A nanobody against a YopX domain protein

The target is a YopX protein domain-containing protein from Lentisphaerota.

Target sequence: MKKINDKDESPKAVSELNGFKMGDFVKVKDGIKDPDDDKTTIGNWCGRIAEIYDNGIALIKWDSITIRGMNIKNIRKYEKEGFLWGEINLGLYELEKTTPRDNEDDADEEISKILWQCFRKEYFPEYYD

Starting nanobody, numbered sequentially rather than by an antibody scheme: QVQLVESGGGLVQAGGSLRLSCAASGLTKNTIAVGWFRQAPGKEREFVAAIDWEGDTYYADSVKGRFTISRDNSKNTQYLQMNSLKPEDTAVYYCAALRSSETYRGVLLIYWGQGTQVTVSS

Here is the predicted structure of the unmutated complex.
Amino acid sequence: MKKINDKDESPKAVSELNGFKMGDFVKVKDGIKDPDDDKTTIGNWCGRIAEIYDNGIALIKWDSITIRGMNIKNIRKYEKEGFLWGEINLGLYELEKTTPRDNEDDADEEISKILWQCFRKEYFPEYYD
Amino acid sequence: QVQLVESGGGLVQAGGSLRLSCAASGLTKNTIAVGWFRQAPGKEREFVAAIDWEGDTYYADSVKGRFTISRDNSKNTQYLQMNSLKPEDTAVYYCAALRSSETYRGVLLIYWGQGTQVTVSS
């Protein structure tokens, strides 16, 4: 899950670093856990680099397949707690480049489906089947 | 900035009809759904009807067969046709729009209108 950086001490965005560049498709190395929830393993999750920072951190936006595999009950919990579940900041050393497995727009469609499902569950539970 | 303006509310006899309109401004792409909720005095706001980005429609059981939601994308306006009105339909009706954030992946944004009063007399 993503945490918003402190603006007073924020690192600066760069276009590339350590062999990674903006837009690269990446996979999280095996065994890596969510830095904000050590009960959640994010190893082998995939996404695209949306930002790279000069301190070696990258903002990764999850791909459609990773999003589709997420537990809907966890997503509803994250929604209520204000966590950004569709993206994460990770160190470049936790990533490896790989071949895209979806198109960029596919994630937006999966996200819209999930957000709509979560909204319907919150406001009209009798429509769940 | 997103704004939703309802119109078409009023006083009507039981068995009558009303058509609510909701004009939207400031909406861009990424709209997930638009719809209507209502709130009677002393009660929680409840779902009435919605239409999603694929055009699928959703209705509360209490209004099925009597209410019809529609959308005119060329005018950024949605409509709720309410037929066979009952005193139980008396409430403030709120237009709602749901969008995904363009900036943060996975964030839902909900916009509400100010509401329009519908009163159904016996």
């Amino acid at each position: 899950m993503k945490k918003i950086n402190d603006k007073d001490e924020s690192p600066k965005a760069v276009s590339e670093l350590n062999g990674f560049k903006m837009g690269d498709f990446v996979k999280v190395k095996d065994g890596i856990k969510d830095p904000d929830d050590d009960k959640t393993t994010i190893g082998n999750w995939c996404g695209r680099i949306a930002e790279i920072y000069d301190n070696g951190i990258a903002l990764i936006k999850w791909d459609s397949i990773t999003i589709r595999g997420m537990n809907i009950k966890n997503i509803r919990k994250y929604e209520k707690e204000g966590f950004l579940w569709g993206e994460i900041n990770l160190g470049l050393y936790e990533l490896e480049k790989t071949t895209p497995r979806d198109n960029e727009d596919d994630a937006d469609e999966e996200i819209s489906k999930i957000l709509w499902q979560c909204f319907r569950k919150e406001y009209f539970p009798e429509y769940y089947d | 900035q997103v704004q939703l303006v309802e119109s078409g509310g009023g006083l009507v006899q039981a068995g009558g009809s009303l058509r609510l309109s909701c004009a939207a401004s400031g909406l861009t792409k990424n709209t997930i759904a638009v719809g209507w909720f209502r709130q009677a005095p002393g009660k929680e706001r409840e779902f009435v009807a919605a239409i999603d980005w694929e055009g699928d429609t959703y209705y509360a059981d209490s209004v099925k067969g009597r209410f019809t939601i529609s959308r005119d994308n060329s005018k950024n306006t949605q409509y709720l046709q309410m037929n066979s009105l009952k005193p139980e339909d008396t409430a403030v009706y709120y237009c709602a729009a749901l969008r995904s954030s363009e900036t943060y992946r996975g964030v839902l944004l909900i916009y509400w209108g100010q509401g329009t009063q519908v009163t159904v007399s016996s």

All structures and binding outcomes here are predictions from modelled interfaces, not measurements.

With A33L in place, the binder plausibly binds the target far worse than the starting design, our first reference. Ala33 in CDR1 packs against the target's Trp116, and with leucine the complex cannot be modelled with confidence. The likely reason is that there is room for a methyl group and little more.

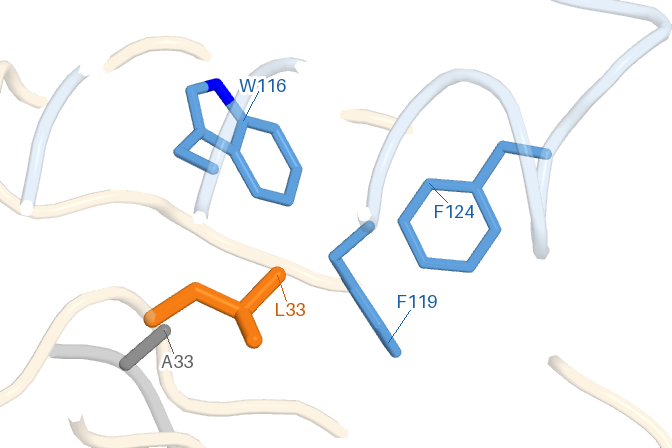
A33L near the target's Trp116, Phe119 and Phe124, with the old side chain gray, the new one orange and target residues blue. These views use one predicted model apiece and draw its polar contacts as dashes; a bond that most other predictions lack is treated as absent in the text.

With Y59V and L98S applied, binding is presumably much reduced. Tyr59 in CDR2 makes a backbone hydrogen bond to the target's Tyr127, while Leu98 in CDR3 lies against Trp116 and Phe119. No reliable pose emerges. Serine would leave those two rings poorly covered, though Y59V may share the blame.

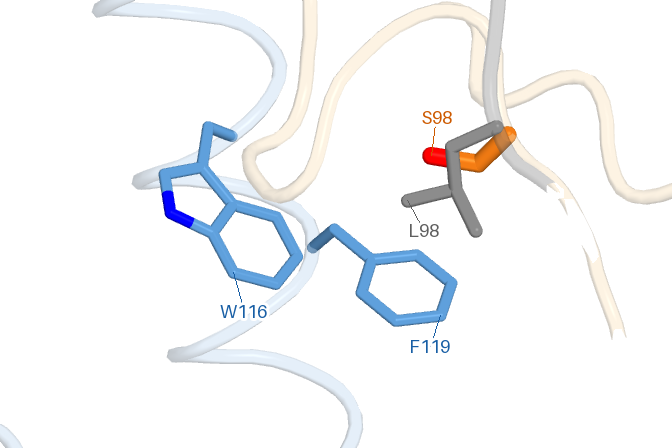
L98S laid onto the reference pose, beside the target's Trp116 and Phe119.

The predicted consequence of D52F is greatly weakened binding. Asp52 in CDR2 also rests on the target's Trp116, and the variant has no dependable placement. A phenyl ring may look like a natural partner for tryptophan, but it probably crowds a site that suits a short polar group.

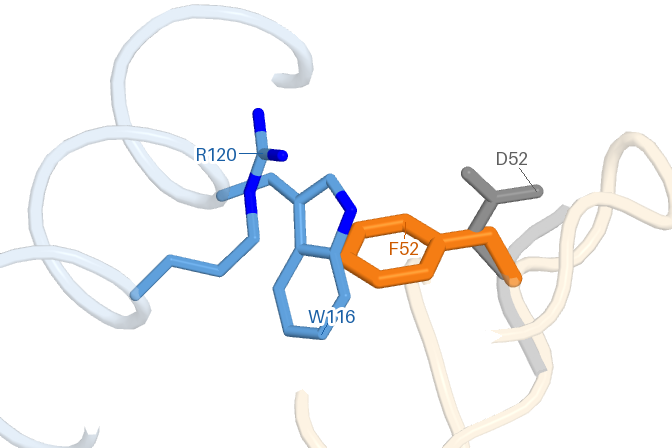
D52F laid onto the reference pose, with the target's Trp116 and Arg120.

The I32Y and Y59F variant's predicted affinity sinks far below the reference. Ile32 in CDR1 fits against Ser112, Leu115 and Trp116 on the target helix, where tyrosine may be too long. Y59F removes only a hydroxyl and could in principle keep its backbone bond, but the pose is too uncertain to tell.

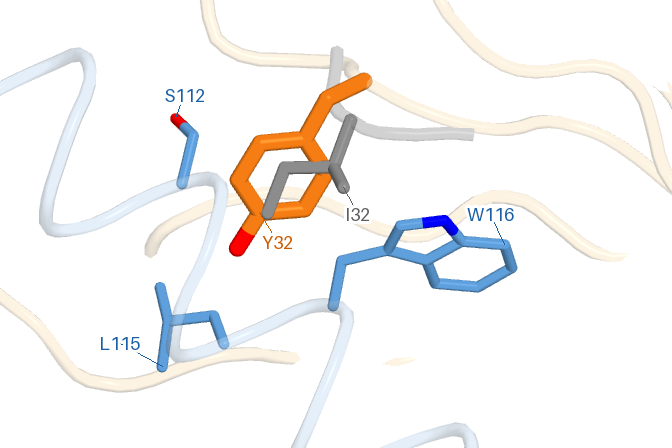
I32Y laid onto the reference pose, against the target's Ser112, Leu115 and Trp116.

Computed against the reference, V107M is positive for binding, and it is carried forward. Old and new side chains at this CDR3 position both just graze the target's Leu84 and Leu115, so the local contacts do not explain the gain. Elsewhere, the binder's Glu54 no longer sits near the target's Glu109, which may relieve some repulsion.

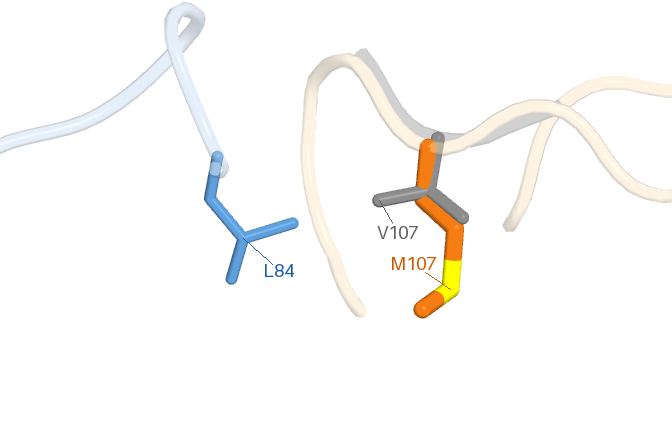
V107M beside the target's Leu84.

Placed in this new reference, A50M and R105V leave predicted binding about where it was. Ala50 in CDR2 only brushes the target's Trp116, whereas methionine reaches Trp116, Phe119 and Phe124, and the binder's Tyr58 gains contact with Tyr127. In CDR3, Val105 keeps arginine's packing on Lys61, Gly86 and Ile111 and its backbone bond to Glu87, but loses the Asp108 salt bridge and hydrogen bonds to Trp62 and Gly86. The binder's Thr103 also lets go of Lys61. Gains and losses may cancel, and neither change is kept.

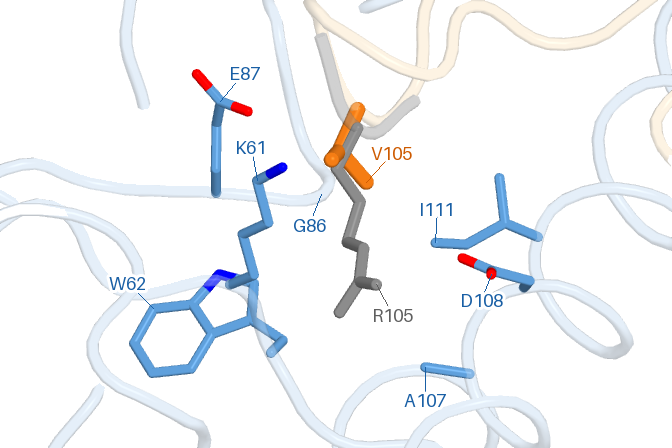
R105V among the target's Lys61, Trp62, Gly86, Glu87, Asp108 and Ile111.

With L108H, the binder plausibly binds far worse. Leu108 in CDR3 covers the target's Leu115 and Phe119, and the histidine variant finds no convincing pose. A polar ring is presumably a poor match for this greasy patch.

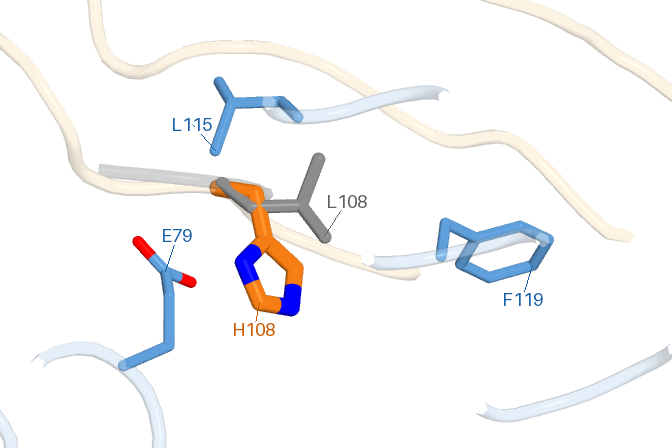
L108H with the target's Glu79, Leu115 and Phe119.

With W53M and Y58D applied, binding is presumably reduced. Both positions are in CDR2: Trp53 spans the target's Ser112, Lys113 and Trp116, and Tyr58 meets Trp116, Arg120 and Phe124. The new arrangement is uncertain, but removing two broad rings, and putting a charge beside aromatic residues, would be expected to cost packing.

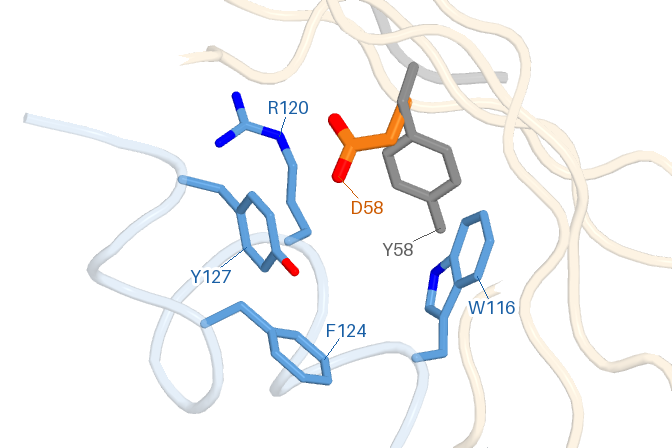
Y58D near the target's Trp116, Arg120, Phe124 and Tyr127.

The modelled consequence of G106R with L108Q is sharply weakened binding. Gly106 in CDR3 makes a backbone hydrogen bond to the target's Trp85, a close approach that may leave no space for arginine. Glutamine again puts a polar group where leucine meets Leu115 and Phe119. With no trustworthy pose, either change could be responsible.

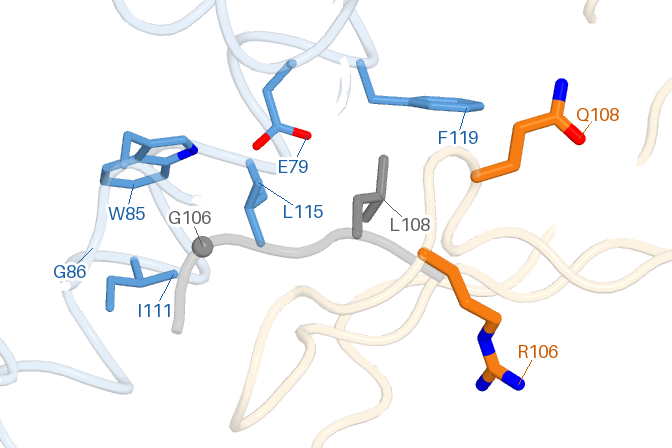
G106R and L108Q laid onto the reference pose, near the target's Trp85, Gly86, Leu115 and Phe119.

The T103E and R105Y variant's predicted affinity rises above the reference, and both CDR3 changes are kept. Glu103 makes the same backbone bond to the target's Lys61 as threonine. Tyr105 preserves the packing on Lys61, Gly86 and Ile111 and the backbone bonds to Gly86 and Glu87. It gives up the Trp62 bond, adds contact with Ala107, and trades the Asp108 salt bridge for a hydrogen bond. The site evidently does not need a positive charge, although we cannot divide the credit between the two changes.

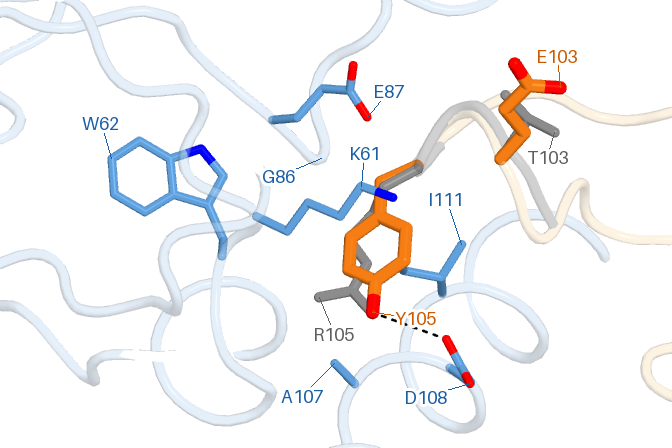
R105Y and T103E with the target's Lys61, Gly86, Glu87, Ala107, Asp108 and Ile111.

Computed against this updated reference, Y58T with Y105H is strongly negative for binding. Tyr58 lies against the target's Trp116, Arg120 and Tyr127, while threonine hardly reaches Arg120. His105 still touches Lys61, Gly86 and Ile111, but loses Ala107 and the hydrogen bonds to Gly86, Glu87 and Asp108. Shorter side chains seem to loosen the grip in two places at once.

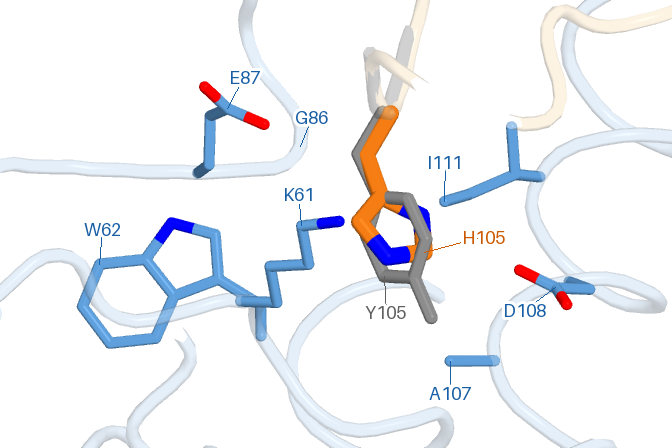
Y105H among the target's Lys61, Gly86, Glu87, Ala107, Asp108 and Ile111.

L108I, placed in the reference, shifts predicted binding unfavorably. Leucine here contacts the target's Leu115; isoleucine contacts both Leu115 and Phe119, and the binder's Tyr58 gains a hydrogen bond to Arg120. The contacts therefore do not account for the loss. Perhaps branching next to the backbone suits this loop less well, so that shape matters as well as hydrophobicity.

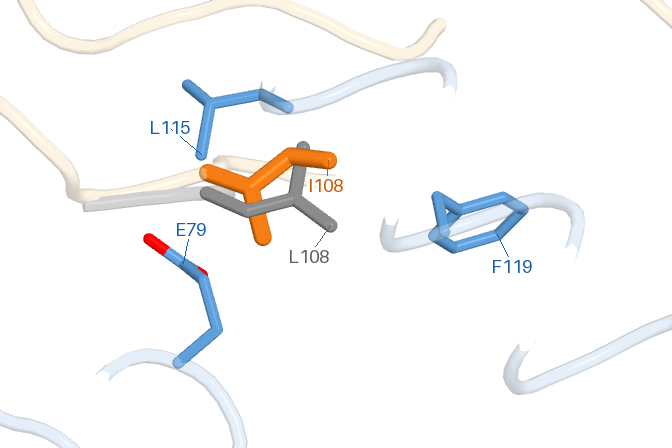
L108I with the target's Glu79, Leu115 and Phe119.

With L98F and S100V in place, the binder plausibly binds much worse, and its position becomes uncertain. Phenylalanine may overfill the space Leu98 occupies against the target's Trp116 and Phe119. Valine, also in CDR3, cannot make Ser100's side-chain hydrogen bond to the target's Ser112, and it adds bulk close to the helix.

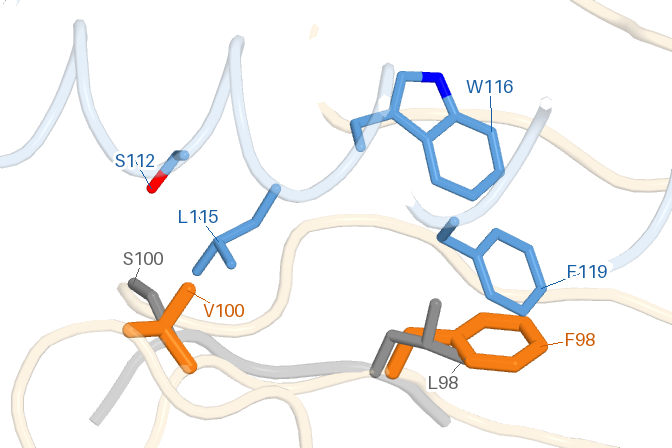
S100V and L98F against the target's Ser112, Leu115, Trp116 and Phe119.

With N30S and S100A applied, binding is presumably enhanced, and this pair becomes part of the reference. Asn30 in CDR1 has no stable contact, and serine only skims the target's Ser112. Ala100 packs against Ser112 in place of hydrogen bonding to it, while the binder's Ile32 loses contact with Leu115. That hydrogen bond thus appears dispensable. Small side chains may sit more comfortably here, but neither change is tested alone.

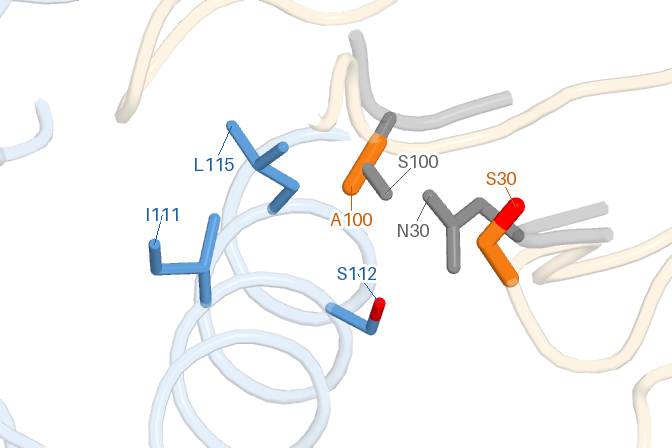
S100A and N30S near the target's Ile111, Ser112 and Leu115.

The predicted consequence of L98F with E102Q is severely weakened binding. Glu102 in CDR3 makes a backbone bond to the target's Lys61 and sits near the like-charged Asp108, so glutamine might have eased a repulsion. However, no secure pose is found. Both variants carrying Phe98 fare badly, which casts suspicion on its bulk against Trp116 and Phe119 without proving the case.

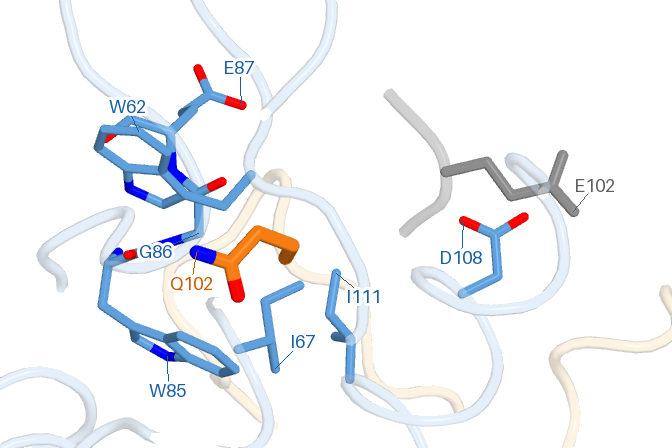
E102Q laid onto the reference pose, near the target's Trp62, Gly86, Glu87, Asp108 and Ile111.

The best design overall carries N30S, S100A, T103E, R105Y and V107M. It is predicted to bind far better than the starting nanobody, with moderate confidence in the modelled interface.

Final sequence: QVQLVESGGGLVQAGGSLRLSCAASGLTKSTIAVGWFRQAPGKEREFVAAIDWEGDTYYADSVKGRFTISRDNSKNTQYLQMNSLKPEDTAVYYCAALRASEEYYGMLLIYWGQGTQVTVSS

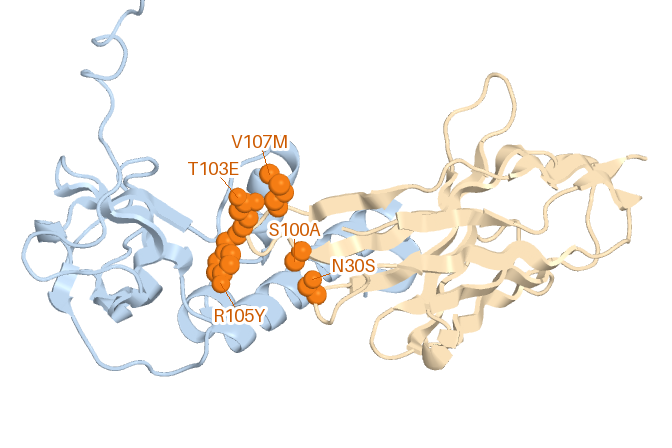
The final complex, with the target pale blue, the binder pale orange and side chains that differ from the start as orange spheres.

The predictions favor a binder that closely fits the target's hydrophobic helix face at Leu115, Trp116 and Phe119. Around Trp116, that means keeping the binder's small Ala33, short polar Asp52, aliphatic Ile32 and Leu98, and aromatic Trp53 and Tyr58. Leu108 covers Leu115 and Phe119, and framework Phe37 and Phe47 extend the contact to Phe119, Tyr123 and Phe124.

At the second patch, the models favor CDR3 backbone bonds to the target's Lys61, Trp85, Gly86 and Glu87. The preferred combination has Glu103, Gly106 and Met107, with a tyrosine at 105 that packs on Ile111 and reaches Asp108. Near the target's Ser112, small residues at binder positions 30 and 100 do well together.

The predictions argue against extra bulk at binder positions 33 and 52, and against histidine or even isoleucine at 108. Less certainly, since these changes come in pairs, they disfavor enlarging 32 or 106, resizing Leu98, or removing the rings at 53 and 58. Added contacts alone do not guarantee better predicted binding.